The target is a bacterial acyltransferase.

Target sequence: MLCLPTTETPIPHLSIGQGTVIGRFAHIVSTVNVVIGEKVLIADRVYISDNLHSFDDIEKSVIDQPVVSAGKVNIGDNVWIGEGVSIVGASIGRNSVVGANSVVIHDIPKYSVAVGSPAKVIKQYNFETKRWEKIDARR

Starting nanobody sequence: EVQLVESGGGLVQPGRSLTLSCAASGFTVSNNAMGWYRQAPGKQRELVAAILDDWIEYADSVKGRFTISRDNAKNSIYLQMNSLRPEDTALYYCAALGFGERDGVYWGQGTQVTVSS

A model of the two together, with the target as the first chain:
């Protein structure tokens, strides 16, 4: 796990809540603030960063660009993050699931299932019916 | 109060099949995320399969060979393991991510699967 100070926050913060399980080969990069909640299940090969430029410009060397903070990355309590997921500059609300190999670059609401590259919500929990319901937001 | 009890492990020859079961109590499998993890000797625990409602996901290493399923009436999930290989040898854990009144992460005790000649 790697914490990189920025010019705006000389002491980056990383916190991981109780009961959280982190799989093999995880890479967590905090340049300002990364908070991972309690009882989070993180599978293998997950990447989490509050650093924007490391993925958006693959053709340029990271050394040639300043480290730019994306702000706080917050992974809520009771989140299940699938194998090979990348989370960059985005937060995940509590009680949500992110499918394997997804790329999360926009915030995921609480009680949601998101998949894809970029990740999009495909299900949300309906508290009135007490069921997970499919989302057809494209139409 | 929440309990997850695995069963169905054993010693099997390569190429054979095995079905694991996980019975839940104090907890409703249809309303929560459920899955199977495994831990081989000397290795960290890894995800095998997950199910939430009709959404299902597998680790790449087991795709096409393993099938997760759920029986709401028996409050149980299953892992059908076909074409078993020696590298599938592990202690298999049932896992749950509870929502609502049962928020939290829950684990079973594990059931051993050994694939050997």

Nothing here is measured: every structure and every effect on binding is a computed prediction.

## Trial 1

Bottom line on A33L+V105L: improved predicted binding. Both side chains grow but keep their partners, with binder L33 against target W80 and binder L105 against target K39 and L41. Leucine plausibly fills these spaces better, though neither mutation is tested alone. This variant becomes the parent sequence.

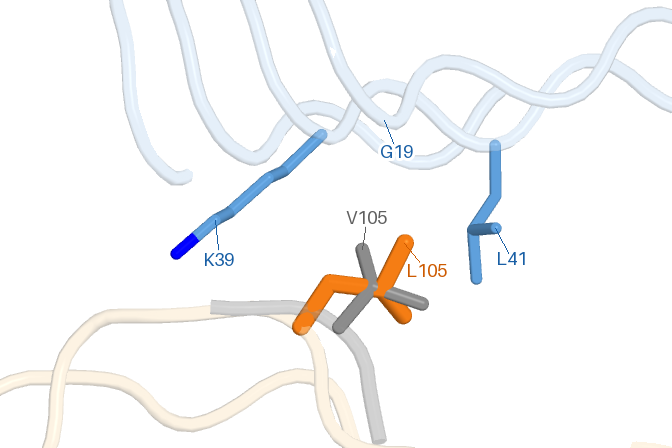
V105L beside target G19, K39 and L41, with the old side chain gray, the new one orange and target residues blue. These views use one predicted model apiece and draw its polar contacts as dashes; the text counts only contacts that most of the models share.

## Trial 2

The binder bearing L52Y+D54Y+D103H is predicted to fall far short of the parent sequence. In the parent, L52 rests on target W132, while D54 and D103 form salt bridges with target K123 and R94. Both negative charges are removed, but the variant cannot be placed reliably, so the cause stays uncertain.

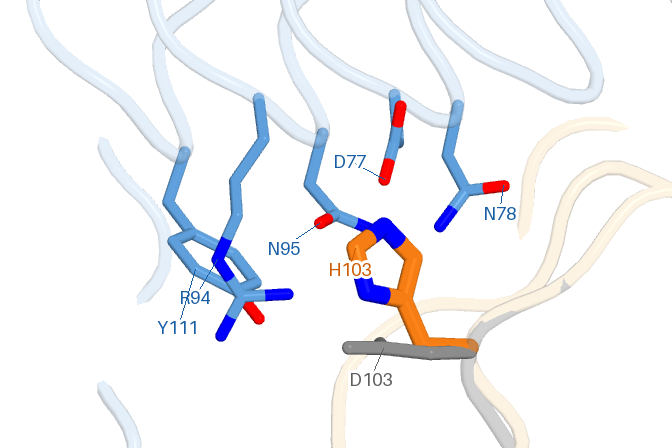
D103H laid onto the parent's pose, near target D77, N78, R94, N95 and Y111.

## Trial 3

The L97S+L105M variant is expected to bind worse. Methionine keeps the contacts with target K39 and L41, whereas the small, polar serine gives up leucine's packing against target W80 and only grazes N78. Binder D103 also loses a hydrogen bond to target Y111. Either loss may contribute.

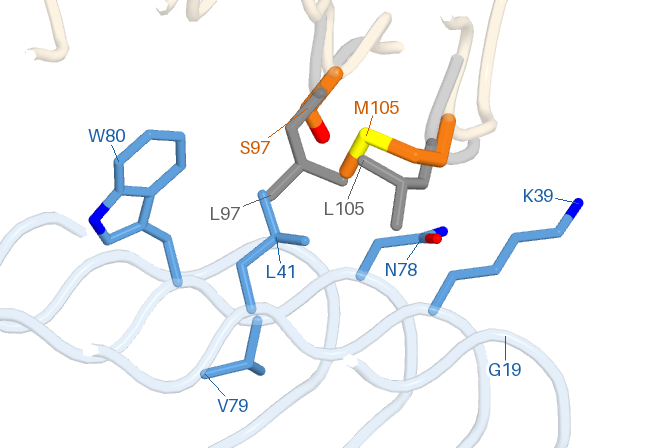
L97S+L105M with target G19, K39, L41, N78, V79 and W80.

## Trial 4

The predicted effect of Y58K+L97T+G98L on target engagement is an improvement. In CDR3, the L98 backbone hydrogen-bonds to target N95, and F99 gains packing against target Y111 and Y125. Binder position 58 still only brushes target E83.

Like serine, T97 lets go of target W80, so that contact is evidently dispensable here. A better-seated loop may explain the gain, and all three mutations enter the parent sequence.

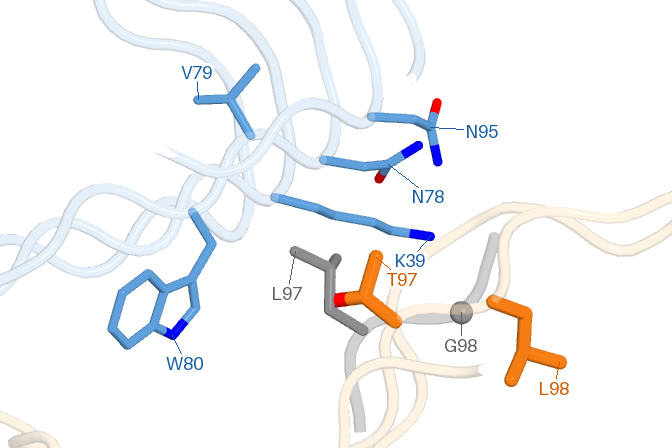
L97T+G98L with target K39, N78, V79, W80 and N95.

## Trial 5

Bottom line on A50D+E57V+D103S: much poorer predicted binding. No dependable complex emerges, so only the parent offers clues. Aspartate would put a charge where A50 meets target W80, and valine cannot reproduce the E57 side chain's hydrogen bond to the backbone of target A100. Serine's share in the result cannot be separated.

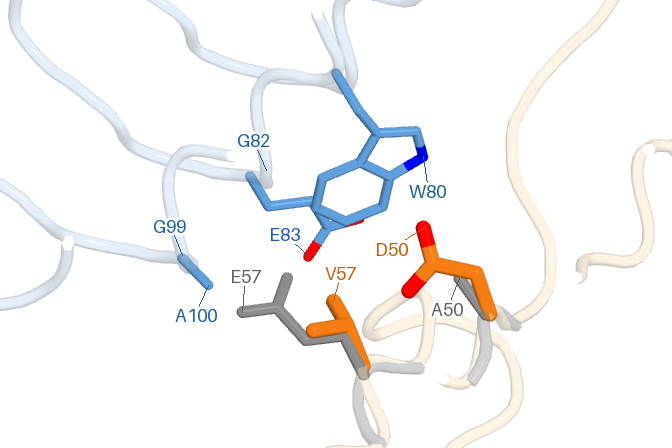
A50D+E57V laid onto the parent's pose, near target W80, G82, E83, G99 and A100.

## Trial 6

The binder bearing N31K+D103W is predicted to underperform the parent sequence badly. Its placement is uncertain. Lysine would bring a positive charge beside target R131, and tryptophan may be too bulky for the polar site that D103 occupies among target R94, N95 and Y111.

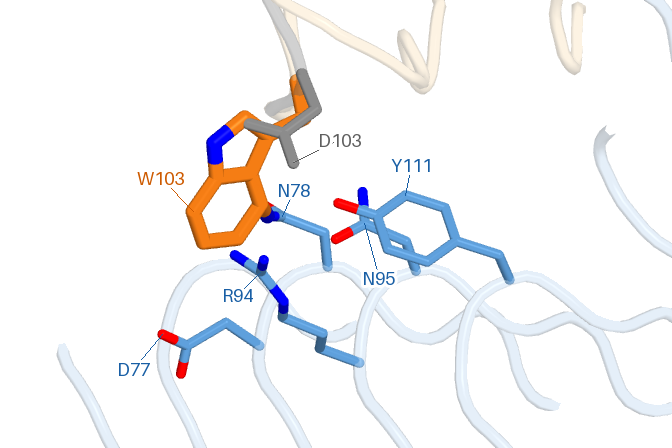
D103W with target D77, N78, R94, N95 and Y111.

## Trial 7

The W55Y+E57I+G100L variant is expected to bind far worse. In CDR2, Y55 touches target V115 but loses tryptophan's contacts with target W80 and V97, and I57 drops the hydrogen bond to target A100. Binder L100 gains packing against target Y125 and F127, which apparently cannot make up for the losses.

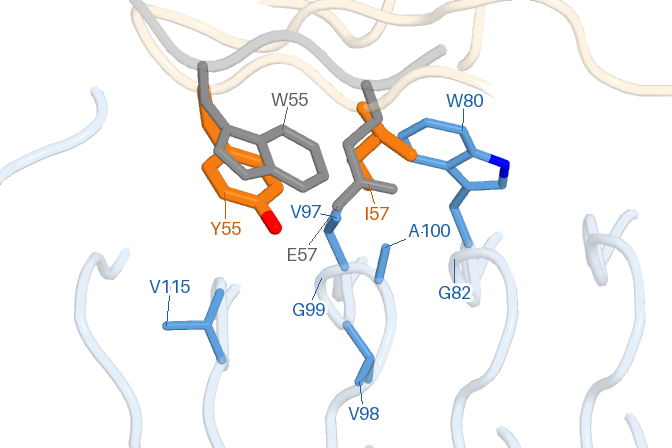
W55Y+E57I with target W80, G82, V97, V98, G99, A100 and V115.

## Trial 8

The predicted effect of L52V+F99N+D103L on target engagement is a steep reduction. In the parent, L52 and F99 both lean on target W132, and F99 also meets target N95, Y111 and Y125. Shortening one and making the other polar probably uncovers this aromatic patch, although there is no trustworthy structure to confirm it.

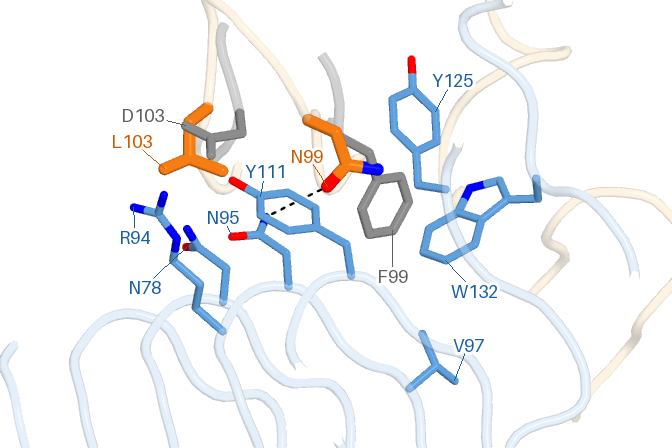
F99N+D103L with target N78, R94, N95, V97, Y111, Y125 and W132.

## Trial 9

Bottom line on E57W+A59T: much weaker modelled binding. Binder T59 gains a hydrogen bond to target E83, but W57 abandons glutamate's contacts with target W80, G99 and A100. A backbone NH suits a slender hydrogen-bond acceptor such as glutamate, and a large ring seems a poor substitute.

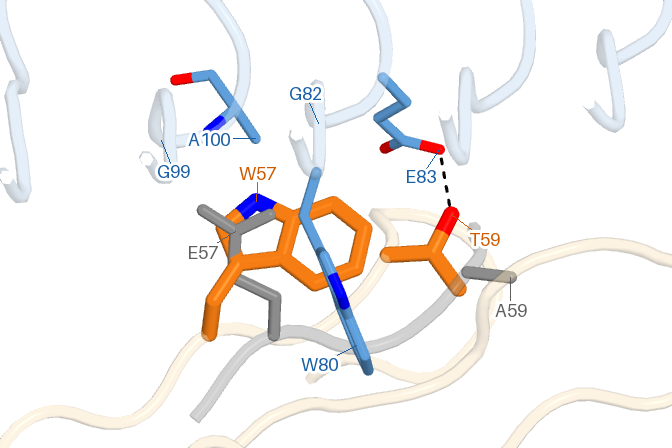
E57W+A59T with target W80, G82, E83, G99 and A100.

## Trial 10

The binder bearing L52K+L105D is predicted to trail the parent sequence by a wide margin. It finds no convincing position on the target. Both mutations put charges where leucines pack, against target W132 and against target K39 and L41. Stripping water from those charges may cost more than any pairing with target K39 repays.

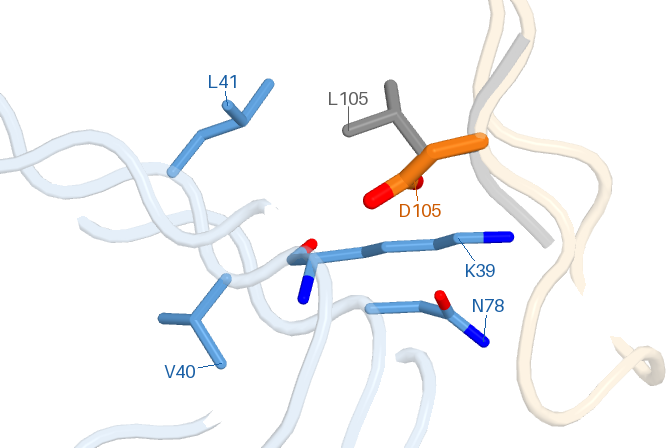
L105D laid onto the parent's pose, near target K39, V40, L41 and N78.

## Trial 11

The N31I+D54A variant is expected to bind far worse. Isoleucine places a branched, nonpolar group beside target R131, where the parent's N31 also makes a backbone hydrogen bond to target W132. Alanine removes the salt bridge to target K123. Without a reliable complex, neither change can be singled out.

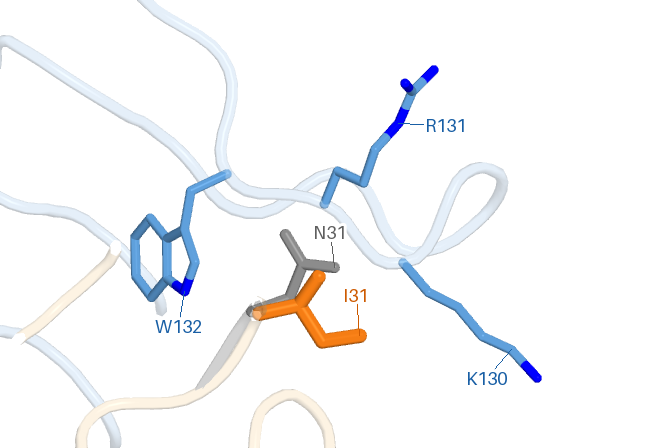
N31I laid onto the parent's pose, near target K130, R131 and W132.

## Trial 12

The computed effect of G100M+D103Q+L105W on target engagement is a large drop. All three CDR3 residues grow, beside target Y125, R94 and L41 respectively. Crowding of the loop is plausible, but the variant's binding mode is unresolved.

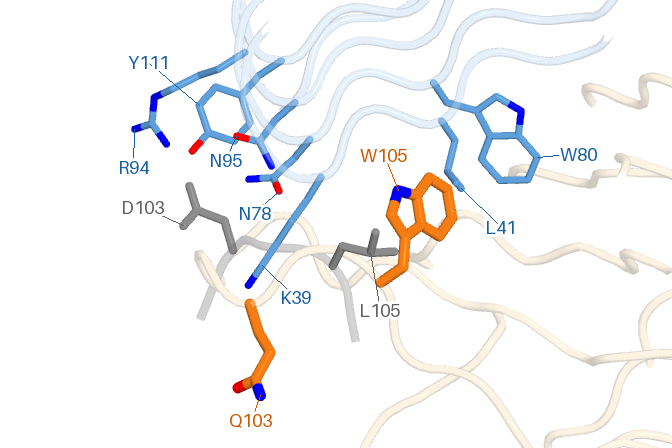
D103Q+L105W with target K39, L41, N78, W80, R94, N95 and Y111.

## Trial 13

Bottom line on W55F+T97R+D103S: far poorer predicted binding. Binder F55 leaves target W80, V97 and G99 for V113, V115 and I122. Binder R97 adds hydrogen bonds to target K39 and N78, while S103 has no lasting partner. Framework residues Y37 and L47 also lose interactions with target W80, suggesting that the binder shifts at the expense of its central contacts.

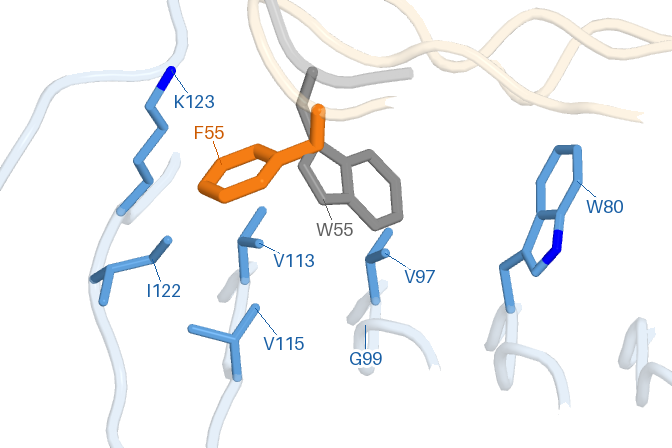
W55F with target W80, V97, G99, V113, V115, I122 and K123.

## Trial 14

The binder bearing N31H+D103S is predicted to outperform the parent sequence, and replaces it. In CDR1, H31 both packs against and hydrogen-bonds to target R131. Binder L33 and F99 gain contact with target V97, and the L98 backbone switches its hydrogen bond from target N95 to N78.

The salt bridges from binder positions 103 and 54 both disappear, so neither is essential. Since D103S also appears in trials 5 and 13, its companion mutations probably account for those losses.

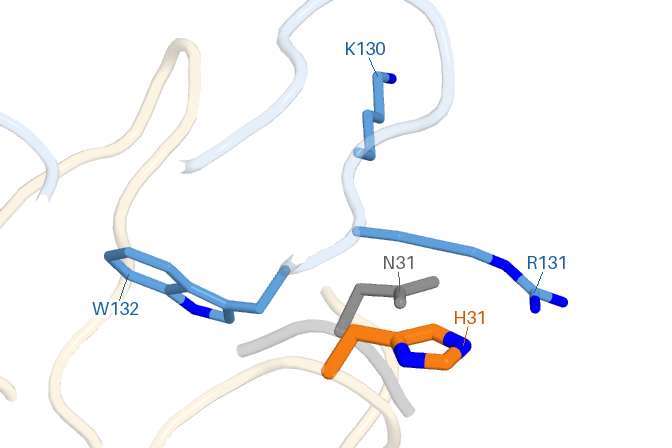
N31H with target K130, R131 and W132.

## Trial 15

The A59H+G100V variant is expected to bind worse. Binder H59 gains contacts with target D44 and E83, and V100 settles against target Y125 and F127. However, binder F99 loses target Y125, so valine may displace a more useful interaction. The added contacts alone would not suggest this outcome.

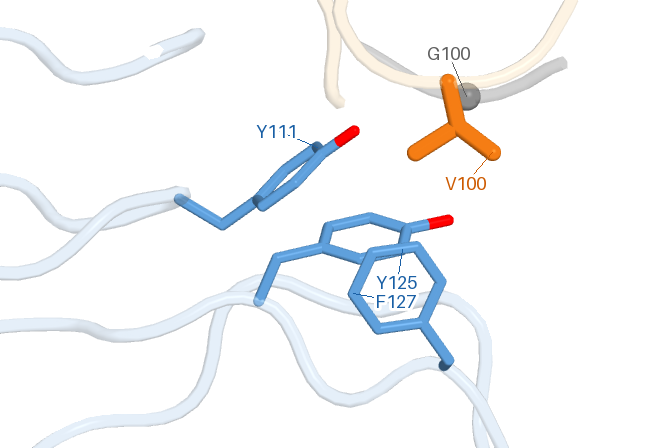
G100V with target Y111, Y125 and F127.

## Trial 16

The predicted effect of D54H+F99V on target engagement is a sharp decline. The variant has no credible docked structure. In the parent, D54 now lacks a stable partner, while F99 spans target N95, V97, Y125 and W132. Loss of that broad ring is therefore the likelier cause.

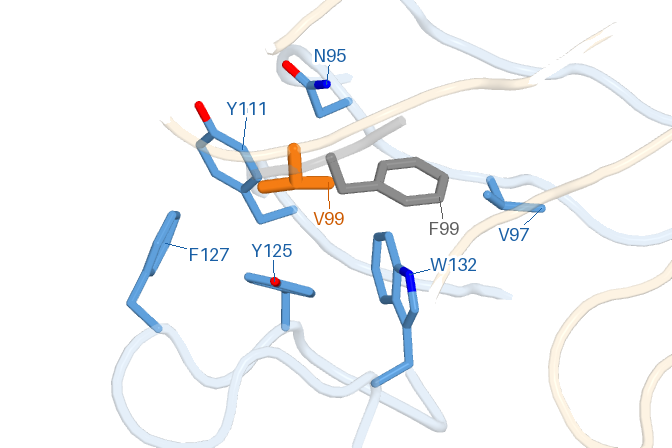
F99V with target N95, V97, Y111, Y125, F127 and W132.

## Trial 17

Bottom line on L52V+E57K+G104M: much poorer computed binding. Valine shortens the binder's reach toward target W132, lysine replaces the acceptor facing target A100, and methionine adds bulk near target N78. Any of these could matter, as the complex is too uncertain to inspect.

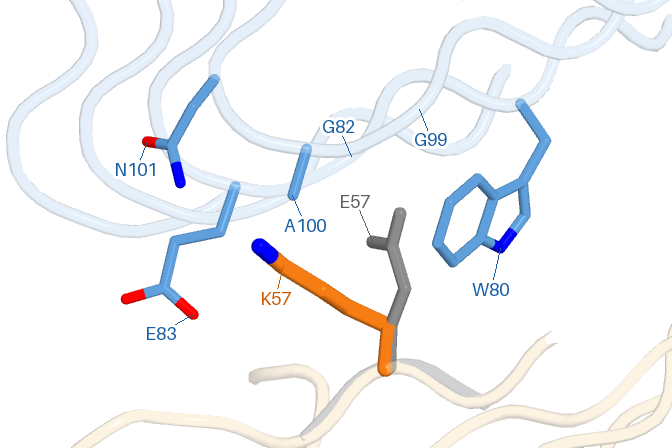
E57K laid onto the parent's pose, near target W80, G82, E83, G99, A100 and N101.

## The final design

The best design comes from trial 14 and carries N31H+A33L+Y58K+L97T+G98L+D103S+V105L. It is predicted to bind far better than the starting nanobody, with a confidently modelled interface.

Final sequence: EVQLVESGGGLVQPGRSLTLSCAASGFTVSHNLMGWYRQAPGKQRELVAAILDDWIEKADSVKGRFTISRDNAKNSIYLQMNSLRPEDTALYYCAATLFGERSGLYWGQGTQVTVSS

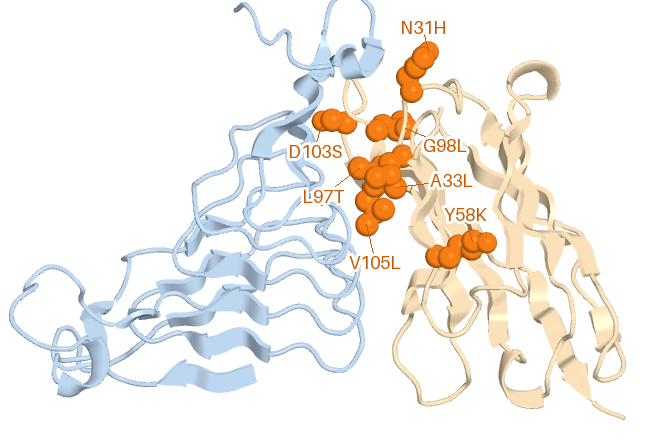
The final complex, with the target pale blue, the binder pale orange and side chains that differ from the start as orange spheres.

## What this target wants

The predictions favor nonpolar cover over the target's hydrophobic patches. Binder L33, L47 and A50 surround target W80, and binder W55 lies over target V97 and G99. Leucines at binder positions 52 and 105 meet target W132 and L41, respectively. An aromatic ring at binder position 99 reaches across target V97, Y125 and W132.

They also favor well-placed polar groups: binder E57 to the backbone of target A100, binder H31 to target R131, binder Y37 to target W80, and the binder's L98 backbone to target N78. Binder E46, D53 and D60 pair with target R24, K123 and R45, though no trial mutates them. A small serine serves at binder position 103.

The changes to avoid, judging from combined mutations, are charges at binder positions 50, 52 and 105, smaller side chains at 55 and 99, replacement of E57, and bulk at 100. New contacts tend not to improve predicted binding when they come at the cost of those made by binder W55, E57 or F99.